# Shaping a nanobody against a bacterial UPF0033 protein

The target is a bacterial UPF0033 domain-containing protein, possibly just one domain of it. Its site combines a helical surface with an adjoining strand and loops. The binder is a 125-residue nanobody with three binding loops, CDR1 to CDR3, numbered sequentially rather than by an antibody scheme. All structures and binding outcomes here are computed, not measured.

Target sequence: MKVDRELDLRGEVCPFTFVKSKLIIEQMNIGEVLKVILDYYPSVENVPKSMKEEYQEVLAVKQIGENLWEVYIRKAR

Starting nanobody: QVQLQESGGGLVQAGGSLRLSCAASGRTSGIALMGWFRQAPGKEREFVAAIFFISGSTKYVDSVKGRFTISRDNSKNTVYLEMNSLKPEDTAVYYCGAFALRRRPSGTDGIEEYWGQGTQVTVSS

This is the structural model for those sequences.
């Protein structure tokens, strides 16, 4: 999957994981993909949900290790 | 390099109103978001409200929706939190936060966080 921006949020918790993800998304061009790296499970639920409420496209939520996830978000709007 | 100064806290009766202010000074270019966070004794700091500078969008925690309003002044260096219909559970130290996007030497994005010292809001029944 093509990734245009990467944001490492390991060590971050809600609500900072969403707030920082949205801050980066707002800097991106429509069609670009952001990869967000998370190690806090409530953010794995919150970040995709909140991005969908912002009308962005959540392409994937992948667990890549113990307490380690990648969330892929395409800027749609 | 950013300093945040909160004001407007105090003691108020339940059902009352307060207006918090946060003035940013220093190297304020690059600030893309300012917001309010609160911490009650023995609890973790909780998100309250934010205003995103590029889109102008606002976000609120569910417990304050319809009661609190975040706004930004014309100078764009000051944000306000208008708090109405206050409840005892709103009692906390309210912190202003500012988030700036900075490019790192590697070319990756960095987010710098700046925090005020906090202002106490106490809501009595």
């Amino acid at each position: 999957m093509k990734v245009d921006r990467e944001l490492d949020l390991r060590g971050e918790v809600c609500p900072f994981t969403f707030v920082k993800s949205k801050l980066i998304i707002e800097q991106m061009n429509i069609g670009e993909v952001l990869k967000v790296i998370l190690d806090y499970y409530p953010s794995v639920e919150n970040v995709p949900k909140s991005m969908k409420e912002e009308y962005q496209e959540v392409l994937a939520v992948k667990q890549i290790g113990e307490n380690l996830w990648e969330v892929y978000i395409r800027k749609a709007r | 390099q950013v300093q945040l100064q909160e004001s407007g806290g105090g003691l108020v009766q339940a059902g009352g109103s307060l207006r918090l202010s946060c003035a940013a000074s220093g190297r304020t270019s690059g600030i893309a978001l300012m917001g309010w966070f609160r911490q009650a004794p023995g609890k973790e700091r909780e998100f309250v409200a934010a205003i995103f500078f590029i889109s102008g969008s606002t976000k609120y925690v569910d417990s304050v929706k319809g009661r609190f309003t975040i706004s930004r002044d014309n100078s764009k260096n000051t944000v306000y939190l208008e708090m109405n219909s206050l409840k005892p559970e709103d009692t906390a130290v309210y912190y202003c936060g500012a988030f700036a996007l900075r490019r790192r030497p590697s070319g990756t994005d960095g987010i710098e966080e700046y925090w005020g010292q906090g202002t106490q809001v106490t809501v009595s029944s």

Each round edits the reference, meaning the best design so far, and is compared with it. Edits always belong to the binder.

## Round 1: Ser55Gly and Asp109Thr

What follows from Ser55Gly in CDR2 and Asp109Thr in CDR3? The pair is predicted to be very harmful. In the reference, Ser55 hydrogen-bonds to target Glu26, while Asp109 forms a salt bridge with target Arg5 and touches Ile24. The edits remove a hydroxyl and a charge, but the variant cannot be placed reliably on the target, so the cause stays open.

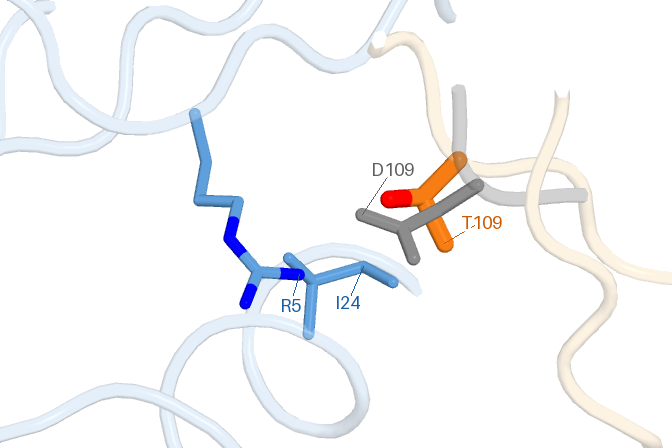
Asp109Thr near target Arg5 and Ile24, with the old side chain gray, the new one orange and target residues blue. Each close-up shows one of several predicted models, with close polar atoms joined by dashes; the text counts only contacts that most of the models share.

## Round 2: Phe52Trp

How does Phe52Trp in CDR2 fare? Predicted affinity increases greatly, and this becomes the reference. Phenylalanine rests against target Lys22 and Glu26. Tryptophan keeps both, reaches target Val19 and Leu23, and hydrogen-bonds to the Val19 backbone. Its broader ring and NH donor probably suit this stretch of helix, outweighing lost polar contacts from binder Ser57 and Lys59.

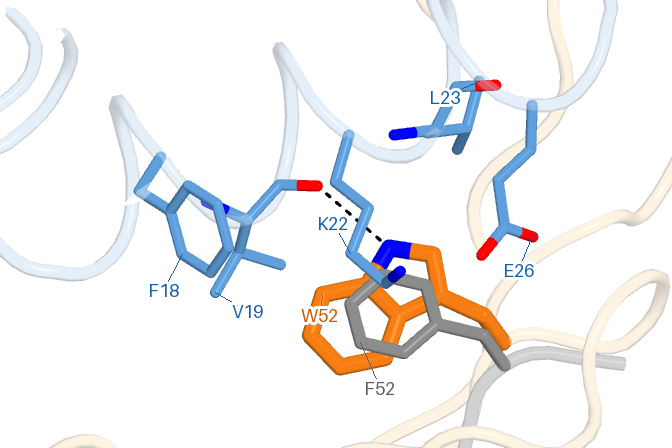
Phe52Trp beside target Val19, Lys22, Leu23 and Glu26.

## Round 3: Ser55Asn and Arg103Glu

What do Ser55Asn in CDR2 and Arg103Glu in CDR3 do together? Computed binding goes down sharply. Asn55 keeps one of serine's two hydrogen bonds to target Glu26, losing the backbone one. Arg103 lies against target Arg5 and bonds to the Gln27 backbone, whereas glutamate finds no lasting partner. Removing a like-charge pairing evidently does not make up for the losses.

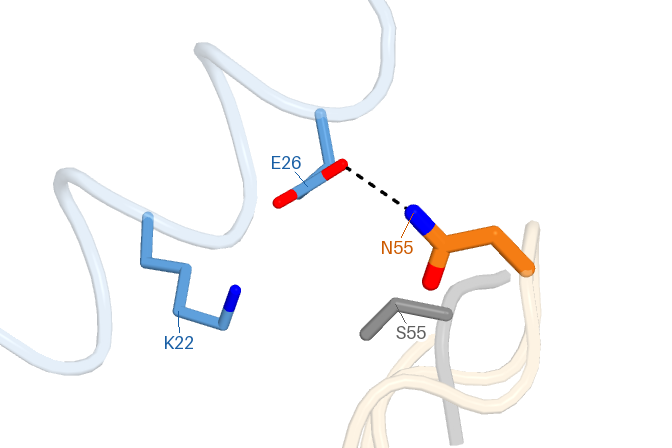
Ser55Asn near target Lys22 and Glu26.

## Round 4: Leu101Ile and Ile111Trp

Where do the CDR3 edits Leu101Ile and Ile111Trp leave the design? It ranks far worse. Position 101 keeps target Ile24 and trades Gln27 for Leu23. Trp111 retains target Lys20 and Leu23 but loses isoleucine's contacts with Leu7 and Ile24. The ring may fit poorly between strand and helix, though neither edit is tested alone.

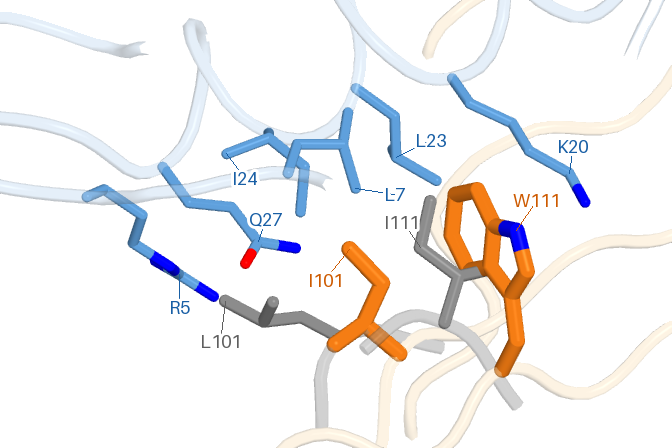
Ile111Trp and Leu101Ile among target Leu7, Lys20, Leu23, Ile24 and Gln27.

## Round 5: Arg103Pro

What is the effect of Arg103Pro in CDR3? It is predicted to diminish binding. Proline gives up arginine's contact with target Arg5 and its hydrogen bond to the Gln27 backbone, and binder Ile54 loses its packing too. Lost reach or a stiffer loop may outweigh any relief of charge repulsion.

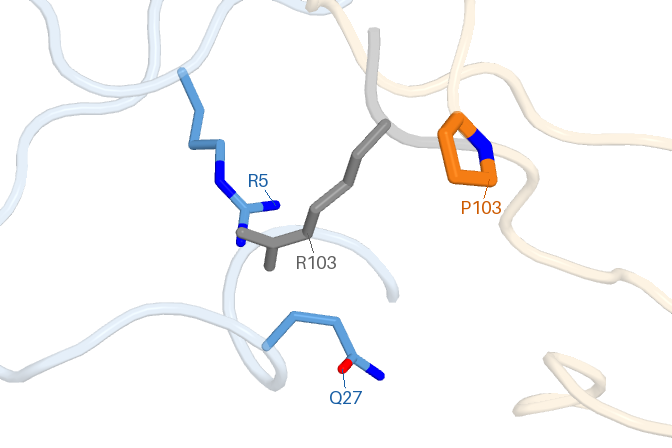
Arg103Pro near target Arg5 and Gln27.

## Round 6: Trp52Pro

How does the design respond to Trp52Pro in CDR2? Predicted affinity decreases steeply. Proline still touches target Lys22 and Glu26, but loses Val19, Leu23 and the hydrogen bond. Its small ring offers no donor and may also strain the binder's backbone.

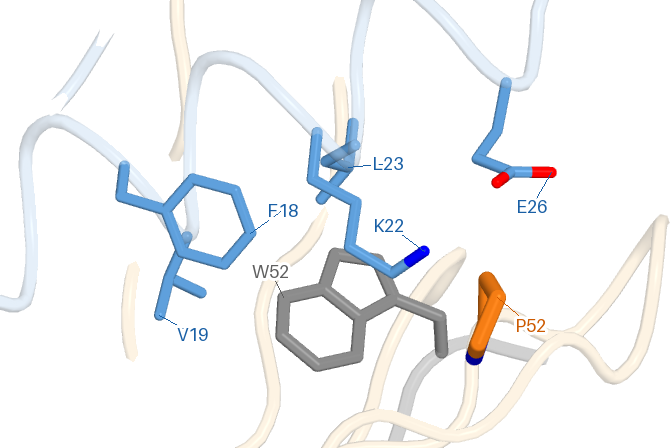
Trp52Pro beside target Val19, Lys22, Leu23 and Glu26.

## Round 7: Leu101Glu and Pro105Gly

What comes of Leu101Glu and Pro105Gly, both in CDR3? They are predicted to be helpful and are carried forward. Leucine touches target Ile24 and Gln27; glutamate keeps Ile24 and adds a salt bridge to target Arg5, while binder Arg103 loses its packing and hydrogen bond. Position 105 has no lasting contact before or after. Charge pairing could explain the gain, but so could a more flexible loop.

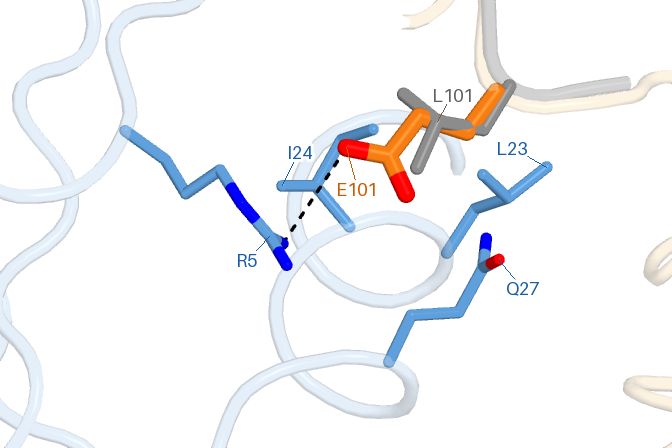
Leu101Glu near target Arg5, Ile24 and Gln27.

## Round 8: Trp52Leu and Ser57Arg

How do the CDR2 edits Trp52Leu and Ser57Arg compare with the reference? The pair ranks much worse. The nanobody shifts, and Leu52 only grazes target residues 13 to 16, away from tryptophan's site. Ser57 brushes target Lys22 and Glu26, but Arg57 holds on to nothing. Losing the tryptophan anchor plausibly contributes.

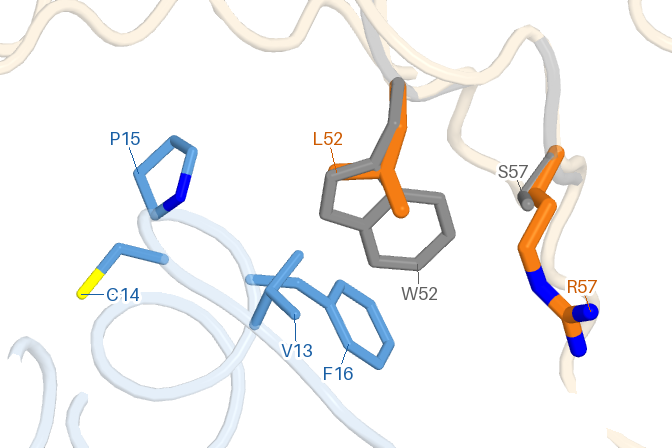
Trp52Leu and Ser57Arg with target Val13, Cys14, Pro15 and Phe16, the old binder laid onto the new pose.

## Round 9: Ala32Leu and Trp52Tyr

What happens with Ala32Leu in CDR1 and Trp52Tyr in CDR2? Computed binding falls a long way. Alanine hardly reaches target Gln27, while Leu32 packs against it and Leu23. Tyr52 preserves the hydrogen bond to the target Val19 backbone but loses packing on that residue, and binder Ile54 and Ser55 each lose a contact with target Glu26. An aromatic donor seems insufficient, although Leu32 may share the blame.

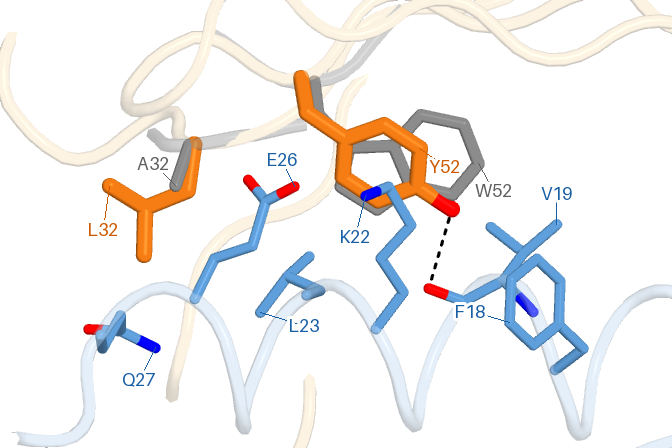
Trp52Tyr and Ala32Leu along target Val19, Lys22, Leu23, Glu26 and Gln27.

## Round 10: Ile111Val and Glu113Gln

What do Ile111Val and Glu113Gln in CDR3 bring? They are predicted to be harmful. The shorter valine keeps target Lys20 and Ile24 but misses Leu7. Gln113 removes a like-charge approach to target Glu12, yet reduces the Lys20 salt bridge to a hydrogen bond. Either loss could matter.

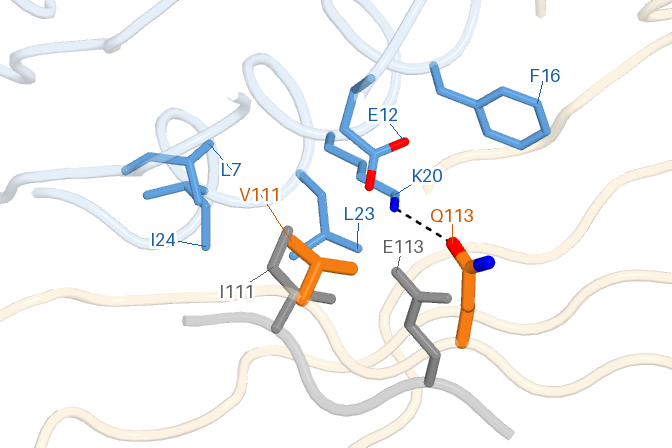
Ile111Val and Glu113Gln near target Leu7, Glu12, Lys20 and Ile24.

## Round 11: Gly107Ser and Asp109Val

How do Gly107Ser and Asp109Val in CDR3 turn out? They are predicted to boost binding and join the reference. Position 107, previously without a lasting contact, makes a backbone-to-backbone hydrogen bond with target Glu6. Val109 keeps aspartate's own backbone bond to Glu6 and its packing on target Arg5, giving up the salt bridge while adding Leu7 and Ile24. Nonpolar packing and pairing along the strand probably outweigh the lost charge.

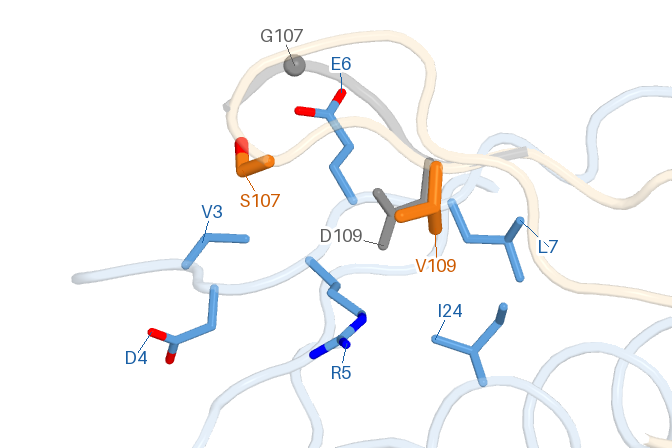
Asp109Val and Gly107Ser beside target Arg5, Glu6, Leu7 and Ile24.

## Round 12: Trp52Ala

What does Trp52Ala in CDR2 do? Predicted affinity decreases. Alanine touches only target Glu26, losing Val19, Lys22 and the hydrogen bond. Binder Leu33 and Phe37 pick up target Lys22 and Val19 respectively, which may partly offset the missing ring.

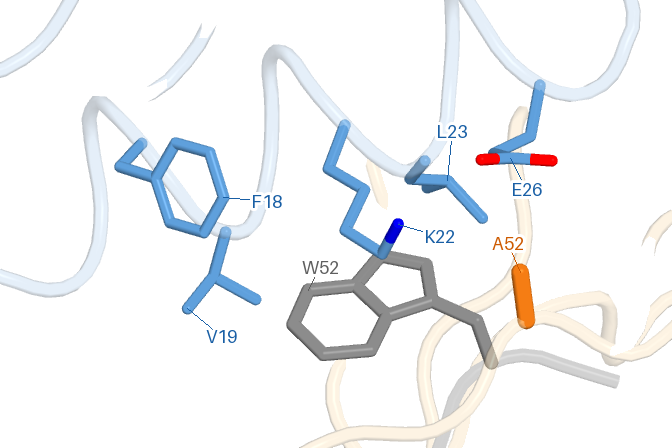
Trp52Ala beside target Val19, Lys22 and Glu26.

## Round 13: Leu33Pro and Gly110Lys

Where does the design stand with Leu33Pro in CDR1 and Gly110Lys in CDR3? It ranks far worse. Leucine covers target Val19 and Leu23, proline only Leu23. Gly110 skims target Leu7 and Ile24, while lysine makes no lasting contact. These modest changes do not fully explain the drop; altered loop shapes might.

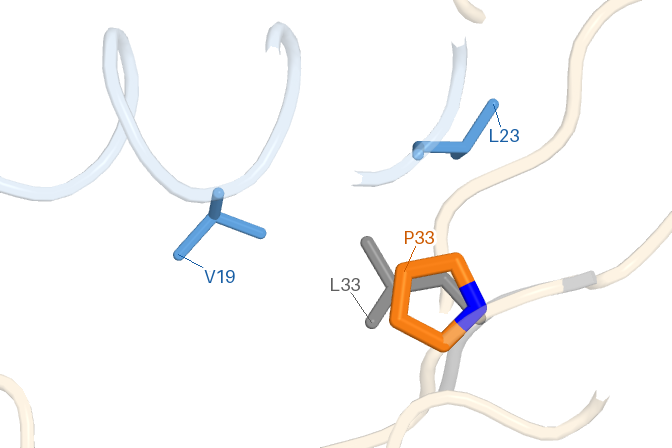
Leu33Pro near target Val19 and Leu23.

## Round 14: Trp52Gln and Glu113Ser

What results from Trp52Gln in CDR2 with Glu113Ser in CDR3? The combination is predicted to diminish binding greatly. It removes both the ring against target Val19, Lys22 and Glu26 and the charge paired with target Lys20. No dependable binding arrangement emerges, so the new contacts are unknown.

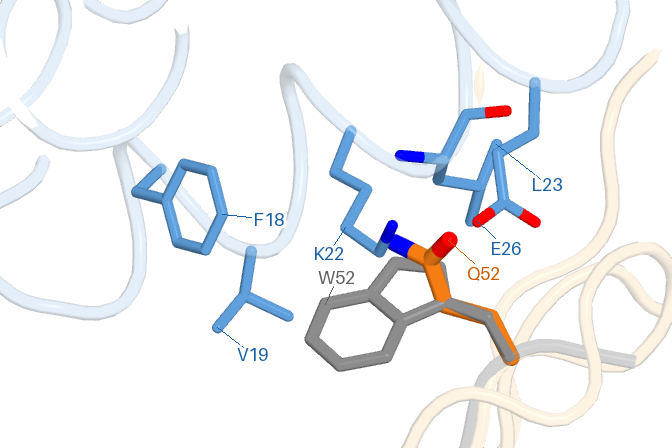
Trp52Gln near target Val19, Lys22 and Glu26, the variant laid onto the earlier design's pose.

## Round 15: Ile31Val and Glu101Val

How do Ile31Val in CDR1 and Glu101Val in CDR3 fare? They are predicted to be harmless but no improvement, so the reference stays. Position 31 remains off the interface. Val101 loses glutamate's salt bridge to target Arg5 and hydrogen bond to Gln27, keeps packing on Ile24 and Gln27, and adds Leu23. Extra nonpolar contact appears able to replace the polar bonds.

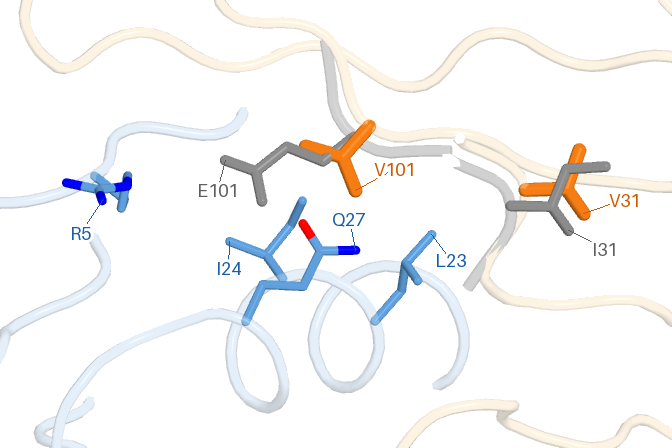
Glu101Val and Ile31Val with target Arg5, Leu23, Ile24 and Gln27.

## Round 16: Ile54Leu and Val109His

What follows from Ile54Leu in CDR2 and Val109His in CDR3? Computed binding goes down. Leu54 touches target Glu26 and Gln27 as isoleucine does. His109 keeps target Arg5 and the Glu6 backbone bond but loses Leu7 and Ile24. The more polar ring's poor match to that nonpolar patch is the likelier cause.

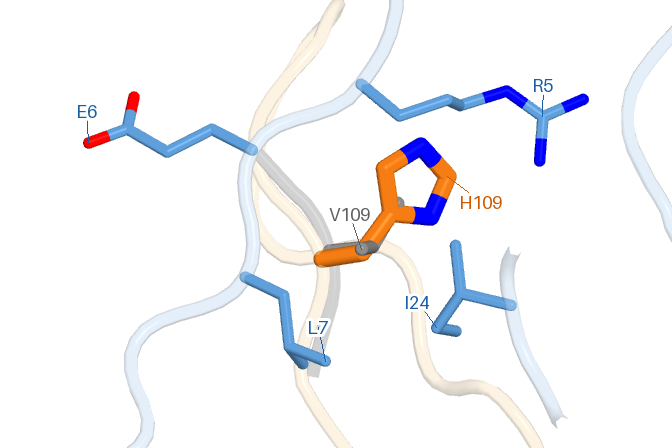
Val109His near target Arg5, Glu6, Leu7 and Ile24.

## Round 17: Leu33Asn and Ser107Arg

What is the effect of Leu33Asn in CDR1 with Ser107Arg in CDR3? It is predicted to be very harmful. Polar Asn33 only brushes target Val19 and Leu23, where leucine packs. Binder positions 107 and 109 both lose their backbone bonds to target Glu6. The hold on helix and strand seems to weaken together.

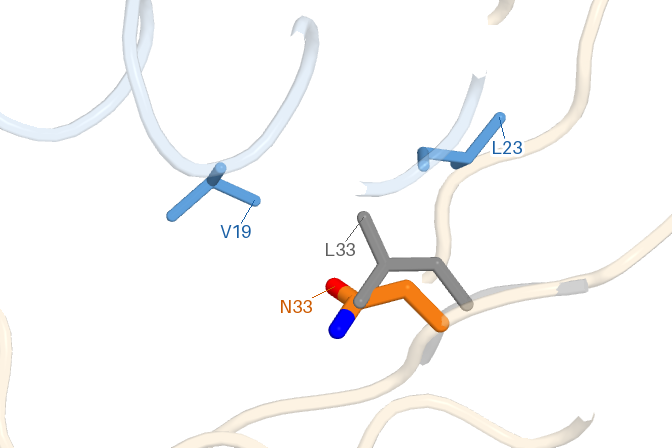
Leu33Asn near target Val19 and Leu23.

## Round 18: Leu33Phe and Ile54Val

How do Leu33Phe in CDR1 and Ile54Val in CDR2 compare? The variant ranks worse. Phe33 keeps target Val19 and Leu23, though binder Phe47 loses its Val19 contact. Val54 keeps target Glu26 but misses Gln27. Crowding at 33 or shorter reach at 54 could be responsible.

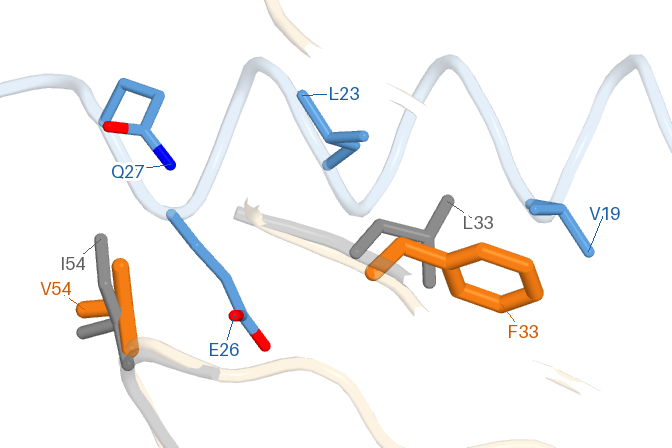
Leu33Phe and Ile54Val along target Val19, Leu23, Glu26 and Gln27.

## Round 19: Ser107Ile

What comes of Ser107Ile in CDR3? Predicted affinity is about unchanged, and the edit is not kept. Isoleucine preserves the backbone bond to target Glu6 and adds packing on Val3, Asp4 and Glu6. That bond probably matters more than extra contact with this partly acidic edge.

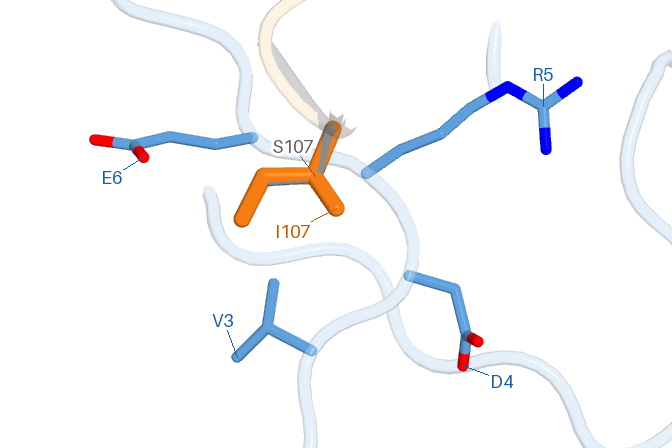
Ser107Ile beside target Val3, Asp4 and Glu6.

## The resulting design

The best design comes from round 11 and carries Phe52Trp, Leu101Glu, Pro105Gly, Gly107Ser and Asp109Val. It ranks far better than the start, and its interface is predicted with confidence.

Final nanobody: QVQLQESGGGLVQAGGSLRLSCAASGRTSGIALMGWFRQAPGKEREFVAAIWFISGSTKYVDSVKGRFTISRDNSKNTVYLEMNSLKPEDTAVYYCGAFAERRRGSSTVGIEEYWGQGTQVTVSS

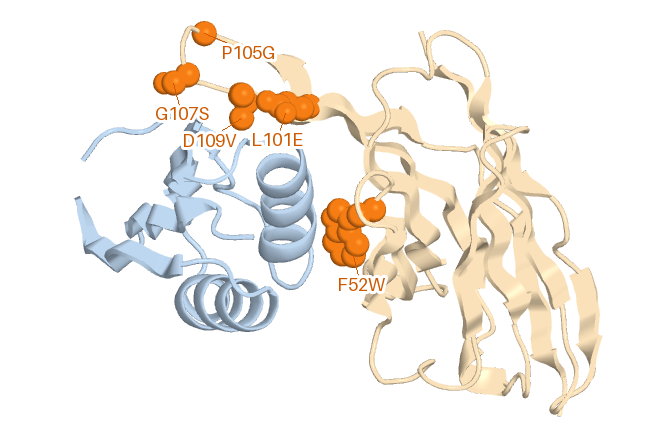
The whole final complex, with the target pale blue, the binder pale orange and side chains that differ from the start as orange spheres.

## What this target wants from a binder

On the helical surface, the predictions favor tryptophan at binder position 52, combining broad packing with a hydrogen bond to the target Val19 backbone. Every design that replaces it ranks worse. Around it, they favor Leu33 over target Val19 and Leu23, and Ile54 and Ser55 at target Glu26, though that evidence comes from paired edits. Framework Phe37 and Phe47 cover target Phe16 but are never varied.

Along the strand, the predictions favor backbone bonds from binder positions 107 and 109 to target Glu6, with serine or isoleucine at 107. Branched nonpolar Val109 and Ile111 suit target Leu7 and Ile24. Binder position 101 accepts glutamate or valine, while an acidic residue at 113 complements target Lys20.

The predictions argue against proline at binder positions 52 and 103. Less certainly, they discourage proline, asparagine or phenylalanine at 33, large rings at 109 or 111, and long basic side chains at 57, 107 or 110.